# Mutating a nanobody against a GyrI-like protein

The target is a GyrI-like small molecule binding domain-containing protein from Methanosarcina.

Target sequence: MRAMPAARVVSVIYRGPYPGVEAVYNRVFSYLEENNLETFGPSRELYFSDPAEVPEEELTTETQIQVRER

Starting nanobody, numbered sequentially rather than by an antibody scheme: QVQLQESGGGLVQPGGSLRLSCSASGSVSNIDEMGWYRQALGKQRELVANIDSDGRINYIDSVKGRFTISRDNAKNMVYLQMNSLKPEDTAVYFCNALVISRGRSIVFDNYWGQGTQVTVSS

Computed backbone of the complex, before any changes:
């Protein structure tokens, strides 16, 4: 049983072609600062769609970022 | 799920004005933020302006004083009034909606429109 119910992971769901990714992450990091959270440790990427089988605008990835309170 | 549709792009002379509109449909009550991004040929997509559900607004420095973002929550619309347009503003402009969900983890889910071309040329 955890003593801290606050999220330890931030999941970033990105949809669409790769050139939009940096802008999405810039907003995530601003959110972390606003909420007194910081990243730590490695991130993990999960790919839900095969780029050989779906159009770019339907690609979906998830990046899991470990976070802790500052 | 959120769907976004932009309109209002076009060709305009330097110093001119355009007004972009973006309508949101689907699960619109969950949207935390809407905004406009742009992508010039061969460049990364960059933020132009955003507005959150509390009415907080952010602009990049190069558009401050020339562009105005506004949001009509009743119609789930966001607008970008672009005045004093310059050739440097030429880009495809994309509407963005951000949904932030809290549960066991925090989930950022971004939605994009298909883009509308803005061309500023003499």
């Amino acid at each position: 049983m955890r003593a801290m119910p606050a999220a330890r992971v931030v999941s970033v769901i990105y949809r669409g072609p790769y050139p939009g990714v940096e802008a999405v992450y810039n907003r995530v990091f601003s959110y972390l600062e606003e909420n007194n959270l910081e990243t730590f440790g490695p991130s993990r990427e999960l790919y839900f769609s095969d780029p050989a089988e779906v159009p770019e605008e339907e690609l979906t990835t998830e990046t899991q970022i470990q976070v802790r309170e500052r | 799920q959120v769907q976004l549709q932009e309109s209002g792009g076009g060709l305009v002379q330097p110093g001119g004005s355009l007004r972009l509109s973006c309508s949101a449909s689907g699960s619109v009550s969950n949207i935390d933020e809407m905004g406009w991004y742009r992508q010039a040929l061969g460049k990364q997509r960059e933020l132009v302006a955003n507005i959150d559900s509390d009415g907080r607004i952010n602009y990049i420095d190069s558009v401050k004083g020339r562009f105005t973002i506004s949001r009509d929550n009743a119609k789930n619309m966001v607008y970008l009034q672009m005045n004093s347009l310059k050739p440097e503003d030429t880009a495809v402009y994309f509407c963005n909606a951000l949904v932030i969900s809290r549960g066991r983890s925090i989930v950022f889910d971004n939605y994009w429109g298909q883009g509308t071309q803005v061309t500023v040329s003499s």

All structures and effects on binding are computed predictions, with no experimental measurements behind them.

## Variant 1

Q: What does I106→L/V107→I/F108→L do in the binder's CDR3 loop?

A: It is predicted to be harmful. The original residues pair backbone to backbone with the target strand at V9, S11 and I13, while binder F108 nestles among target V10, V12, V28 and Y31. The variant cannot be placed reliably, which suggests that keeping this stretch hydrophobic is not enough.

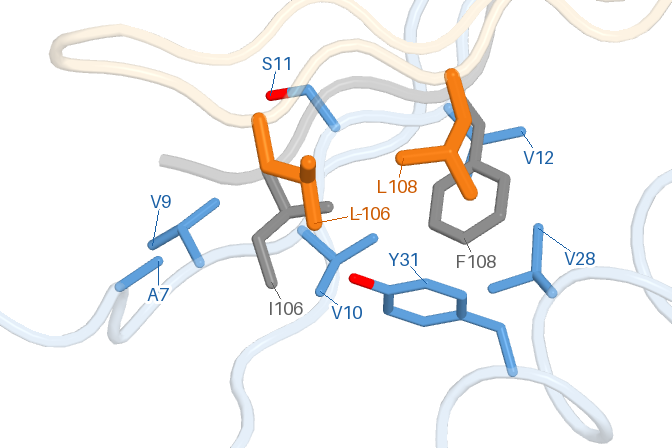
F108→L/I106→L overlaid on the earlier pose, with old side chains gray, new ones orange and target residues, including V10, V12 and Y31, blue. Only one of the repeated predictions is pictured each time, with dashes for its possible hydrogen bonds; the text counts only contacts that most of the models share.

## Variant 2

Q: How does R102→I/F108→W, also in CDR3, fare?

A: This pair is predicted to be harmful. It removes the arginine that hydrogen-bonds to target Y31 and enlarges the ring lying between the target's strand and helix. No dependable binding mode emerges, and neither mutation can be singled out.

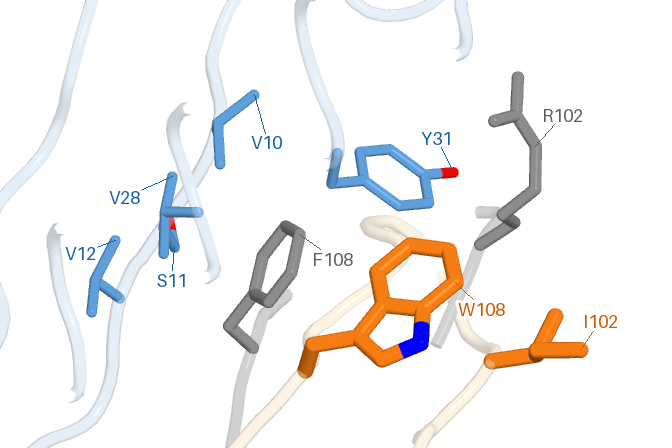
F108→W/R102→I overlaid on the earlier pose, near target V10, V28 and Y31.

## Variant 3

Q: What about R104→Y alone in CDR3?

A: It is predicted to be harmless, with no clear gain, so the start remains the running best. Arginine only grazes target A7 and tyrosine only grazes target R8, which probably explains the tolerance. Binder S105 stops resting against target V9.

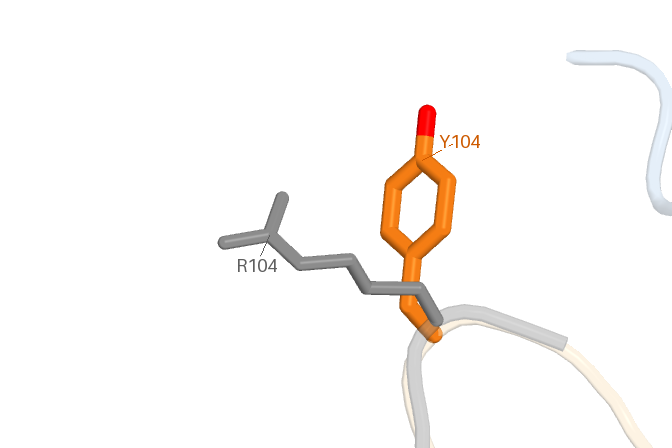
R104→Y, with no target residue near enough to draw.

## Variant 4

Q: What follows from F108→W/N110→Q in CDR3?

A: The combination is predicted to be harmless, about level with the running best, and is not kept. Tryptophan retains phenylalanine's partners, while binder position 110 trades contact with target V24 for backbone hydrogen bonds to I13 and R15. The nanobody shifts, and its D32 takes over from E33 in the salt bridge to target R27. Gains and losses may cancel.

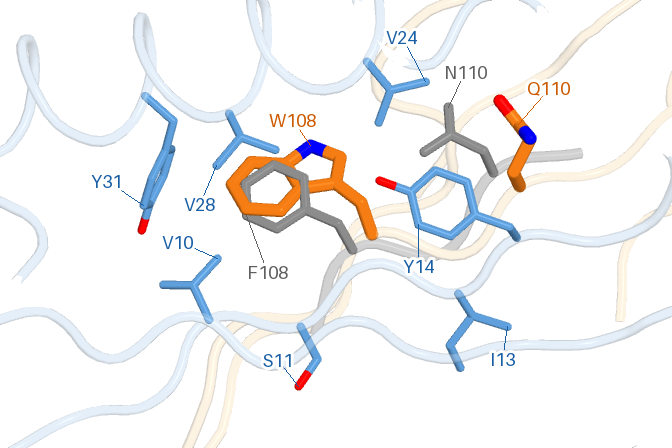
F108→W/N110→Q beside target I13, V24, V28 and Y31.

## Variant 5

Q: How does CDR3 respond to L98→T/R104→A/I106→K?

A: These mutations are predicted to be very harmful. Binder L98 originally lies against target R27, and binder I106 against target V10 and Y31. Making both more polar plausibly spoils that packing, though the variant's own placement is too uncertain to show it.

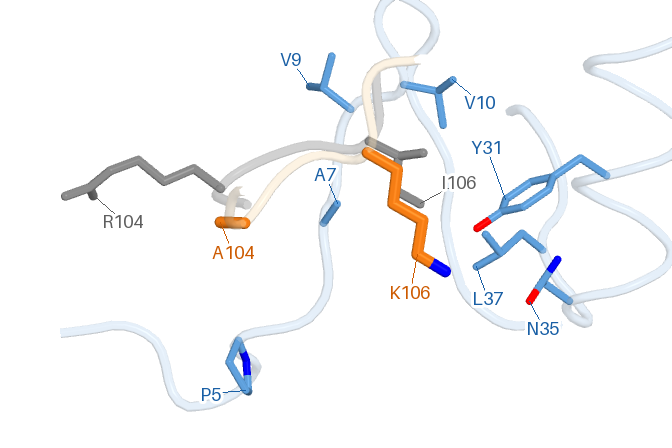
I106→K/R104→A overlaid on the earlier pose, near target A7, V10 and Y31.

## Variant 6

Q: What is the effect of I100→K/V107→F/F108→P in CDR3?

A: The set is predicted to be strongly harmful, and yields no trustworthy complex. Proline lacks both the aromatic ring of binder F108 and a backbone NH for strand pairing. That is a likely cause, but the binder residues touching target Y31 (I100) and S11 (V107) change too.

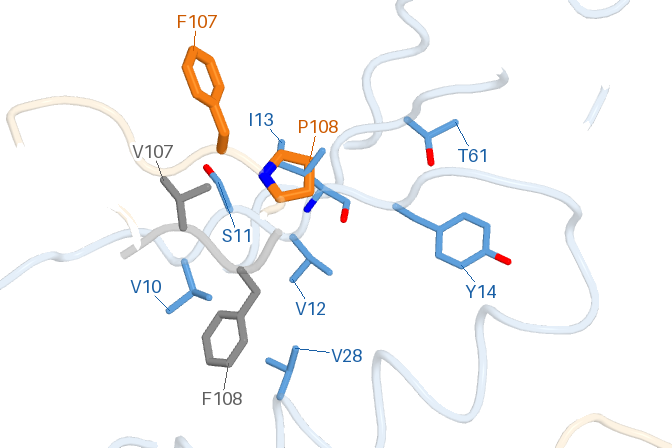
F108→P/V107→F overlaid on the earlier pose, near target S11, V12 and I13.

## Variant 7

Q: What happens with I106→L/F108→L, leaving binder V107 alone?

A: This is predicted to be harmful, again without a reliable placement. The two leucines thus suffice for a setback without variant 1's third mutation. Side-chain shape seems to matter against target V10 and Y31, which both original residues touch.

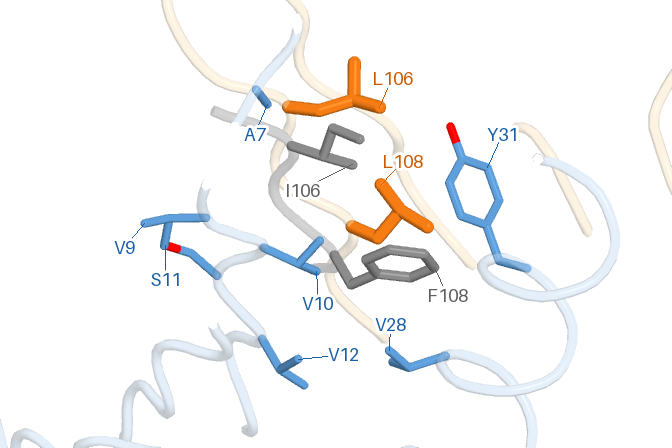
F108→L/I106→L overlaid on the earlier pose, near target V10, V28 and Y31.

## Variant 8

Q: What does S105→R/F108→D/Y111→D bring to CDR3?

A: It is predicted to be very harmful. Charges replace binder residues that lean on target V9 (S105), the hydrophobic patch around V12 (F108) and R15 (Y111). The new contacts cannot be determined, but burying aspartate among valines would probably be costly.

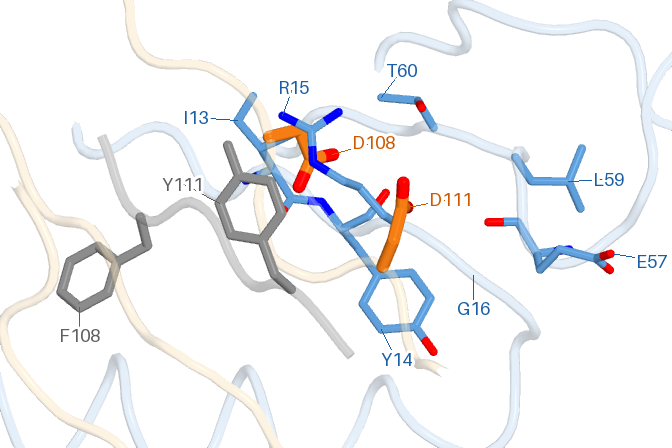
F108→D/Y111→D overlaid on the earlier pose, near target I13, R15 and E57.

## Variant 9

Q: How does the binder take F108→Y by itself?

A: The added hydroxyl is predicted to be harmful, and the binding mode becomes uncertain. This variant isolates position 108. Phenylalanine's site among target V10, V12, V28 and Y31 may offer no good hydrogen-bond partner for a polar ring tip.

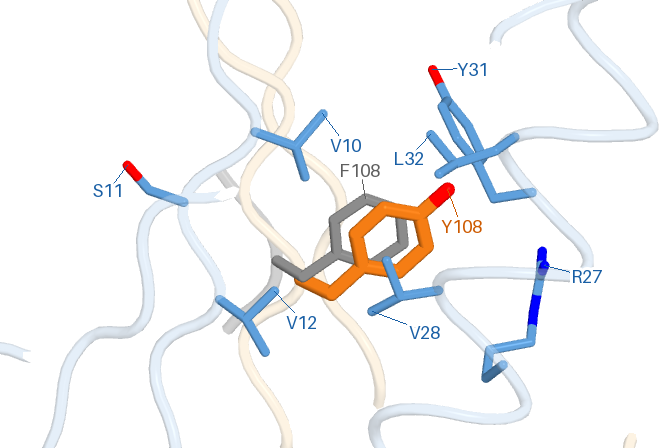
F108→Y overlaid on the earlier pose, near target V10, V12, V28 and Y31.

## Variant 10

Q: What comes of L98→K/S105→G/I106→V in CDR3?

A: Together they are predicted to be strongly harmful. With no credible complex, the reasons are conjecture: lysine brings positive charge toward target R27, glycine loosens the backbone beside target V9, and valine offers less surface to target V10 and Y31.

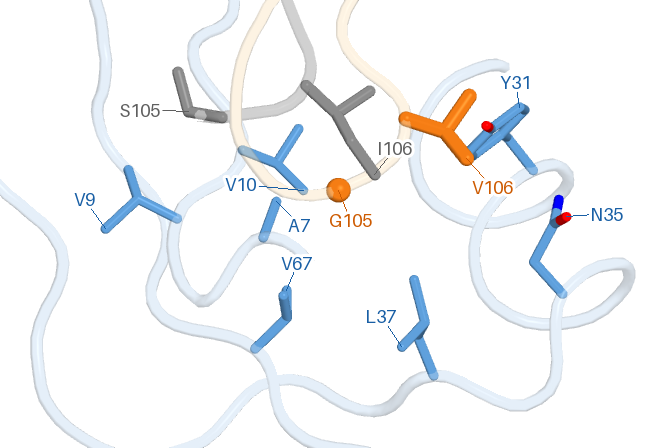
I106→V/S105→G overlaid on the earlier pose, near target V9, V10 and Y31.

## Variant 11

Q: How does R104→Y/D109→Q/N110→M in CDR3 fare?

A: It is predicted to be helpful and becomes the running best. Binder M110 reaches A23 as well as V24 on the target helix, and binder F108 gains contact with target R27. Binder Q109 gives up aspartate's salt bridge to target R15 and only brushes I13, while binder Y104 stays peripheral. Extra nonpolar packing may outweigh the lost charge pair, though no single mutation can take the credit.

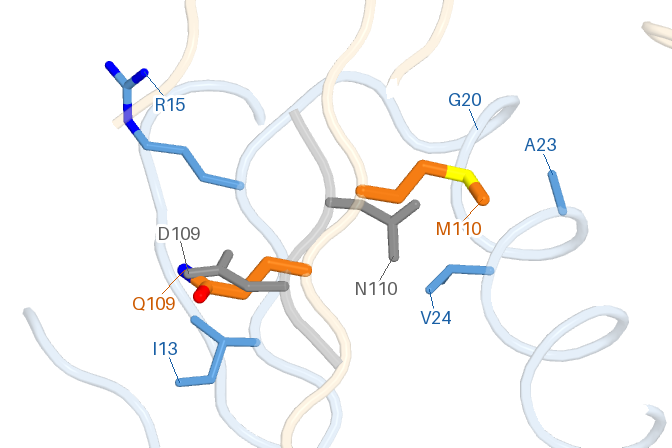
N110→M/D109→Q beside target I13, R15, A23 and V24.

## Variant 12

Q: What does I106→P do in this CDR3?

A: Proline is predicted to be very helpful and is carried forward. It keeps isoleucine's packing against target V10 and Y31 and the backbone bond to S11. Having no NH, it loses the backbone bond to target V9, but binder S105 now hydrogen-bonds there, and binder Y104 settles against target R8. The ring may hold the loop in a shape suited to the strand.

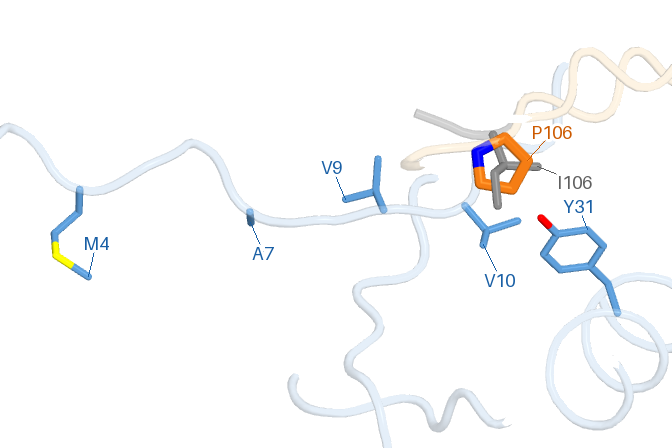
I106→P beside target V9, V10 and Y31.

## Variant 13

Q: What about I100→R/F108→I in CDR3?

A: The pair is predicted to be very harmful. Binder I108 preserves the strand pairing and contact with target V12, but no longer reaches V10, R27 or Y31. Binder position 100 merely goes from skimming target R27 to skimming E34, so the missing ring is the likelier cause.

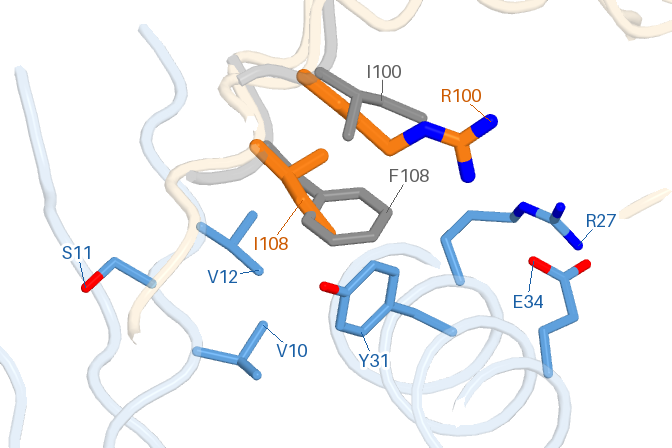
F108→I/I100→R beside target V12, R27, Y31 and E34.

## Variant 14

Q: How does P106→L in CDR3 compare with the running best?

A: Leucine is predicted to be strongly harmful. It still touches target V10 and Y31 and restores the backbone bond to V9, but binder S105 loses its own bond to V9, and binder Y104 leaves target R8. Since the packing partners are the same, proline's advantage probably lies in how it arranges its neighbours.

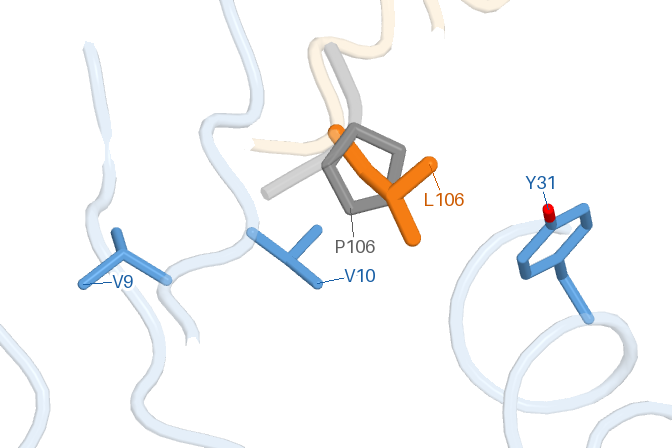
P106→L beside target V9, V10 and Y31.

## Variant 15

Q: What is the effect of M110→E in CDR3?

A: It is predicted to be very harmful. Glutamate keeps the backbone bond to target I13 and contact with V24, but loses methionine's packing against V12 and A23. Binder L98 also parts from target R27. A charge without a salt-bridge partner is probably expensive in this largely nonpolar spot.

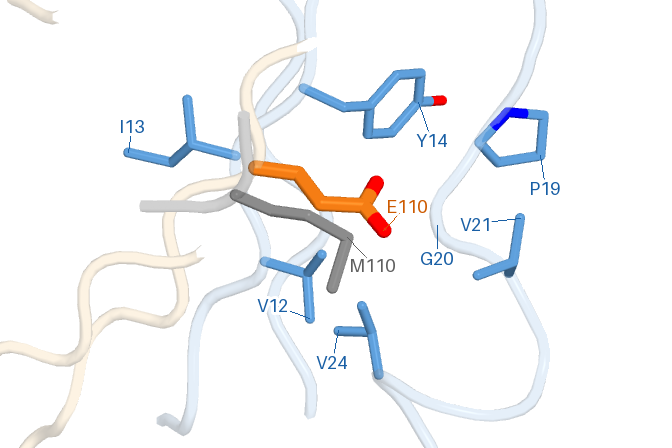
M110→E beside target V12, I13 and V24.

## Variant 16

Q: What follows from S105→Y/F108→W in CDR3?

A: This variant is predicted to be harmful. Binder Y105 trades serine's bond to the target V9 backbone for packing on V9 and S11 and hydrogen bonds to E62 and Q64. Binder W108 touches target V28 but loses V12. As in variant 4, the nanobody shifts, so the larger rings may gain contacts at the expense of overall fit.

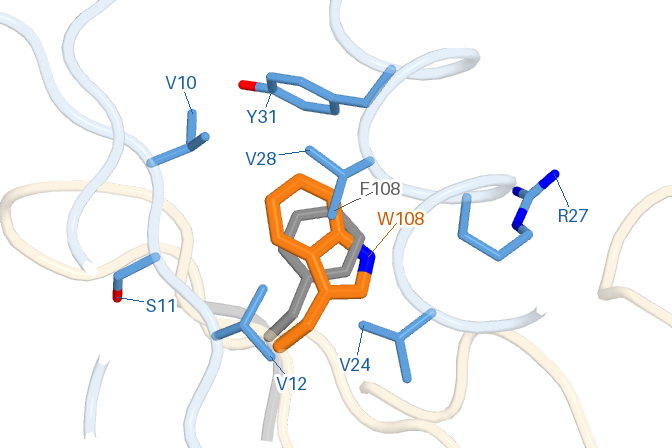
F108→W beside target V10, V12, V28 and Y31.

## Variant 17

Q: What does N30→S/M110→N, in CDR1 and CDR3, do?

A: It is predicted to be helpful and becomes the running best. Binder position 30 has no lasting target contact before or after. The restored asparagine at 110 gives up target V12, A23 and V24, keeps the backbone bond to I13, and now touches Y14 and hydrogen-bonds to the R15 backbone. It lacks these strand contacts in the starting design, so its value may depend on the intervening mutations, although N30→S could also contribute.

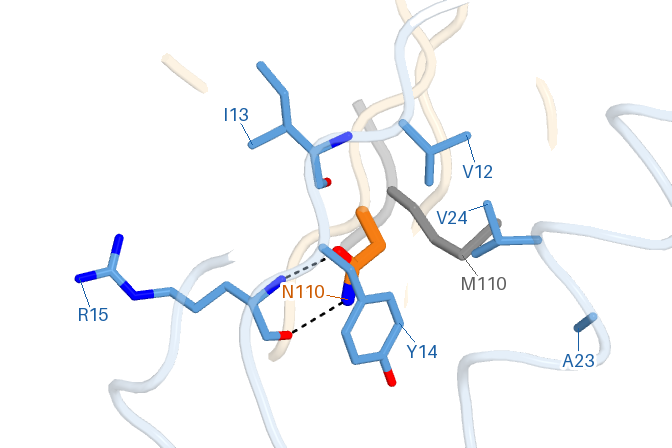
M110→N beside target I13, Y14, R15 and V24.

## Variant 18

Q: How does CDR3 respond to P106→W/Q109→M/N110→W?

A: The trio is predicted to be strongly harmful. Binder W106 extends to target N35 and L37, but binder M109 hardly meets target I13, and binder W110 abandons the strand for target V24 and R27. The nanobody shifts, and its framework Y37 and R45 lose target G20, P17 and P19. Added bulk and the missing proline may both be responsible.

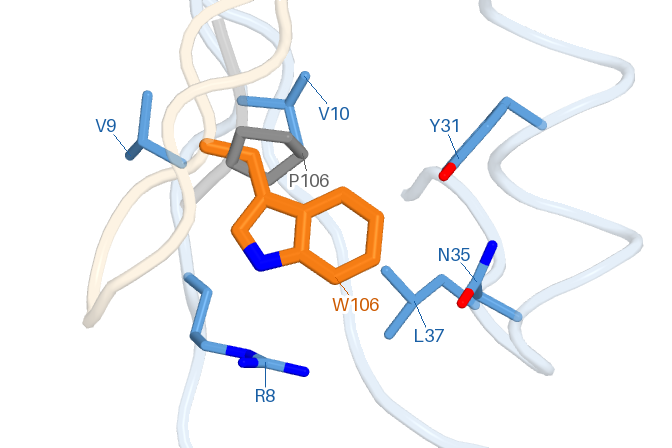
P106→W beside target V10, Y31, N35 and L37.

## Variant 19

Q: What comes of S53→Q/F108→M/Q109→Y, across CDR2 and CDR3?

A: These mutations are predicted to be very harmful. Binder Q53 loses serine's hydrogen bond to target R27. Binder M108 keeps phenylalanine's partners except that same arginine, which binder I100 also releases. Binder Y109 still rests on target I13, so a looser hold on R27 is a plausible explanation.

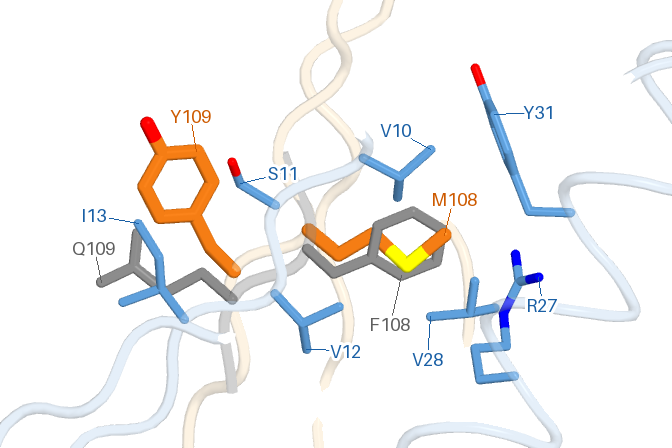
F108→M/Q109→Y beside target V12, I13, R27 and Y31.

## The final design

The overall best is variant 17, which differs from the start by N30→S/R104→Y/I106→P/D109→Q and is predicted to be a far better binder.

Final sequence: QVQLQESGGGLVQPGGSLRLSCSASGSVSSIDEMGWYRQALGKQRELVANIDSDGRINYIDSVKGRFTISRDNAKNMVYLQMNSLKPEDTAVYFCNALVISRGYSPVFQNYWGQGTQVTVSS

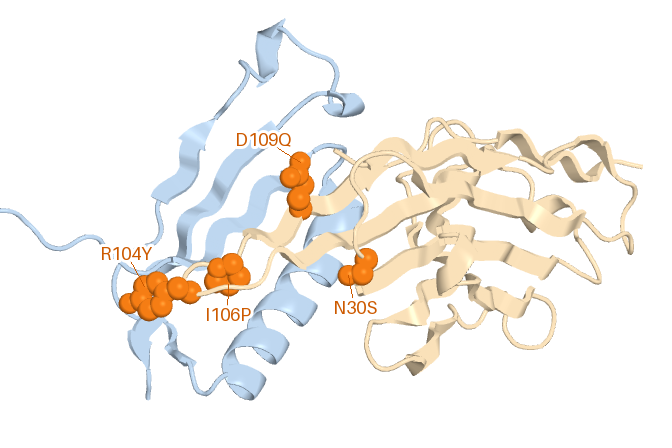
The final complex, with the target pale blue, the binder pale orange and side chains that differ from the start as orange spheres.

## What this target wants

The predictions favor a CDR3 that pairs with the target strand at S11 and I13 while packing against the neighbouring helix. At binder position 108 they favor phenylalanine, which spans target V10, V12, R27, V28 and Y31. At 106 they favor proline over isoleucine or leucine, with binder S105 bonding to the target V9 backbone. At 110 they favor an uncharged side chain: asparagine for the strand in the final design, or methionine for the helix.

Around this core, the best predicted complex surrounds target R27 with a salt bridge from binder E33, a hydrogen bond from S53 and nonpolar packing from L98 and I100. Binder framework residues Y37, R45 and W112 cover the region of target P17, P19 and G20. A salt bridge to target R15 appears dispensable.

The predictions argue against glutamate at binder position 110 and against replacing F108, where only tryptophan is tolerated, and only in one combination. Less certainly, because the mutations come in groups, they also disfavor polar or charged residues at 98 and 106, and several bulky additions along the paired strand.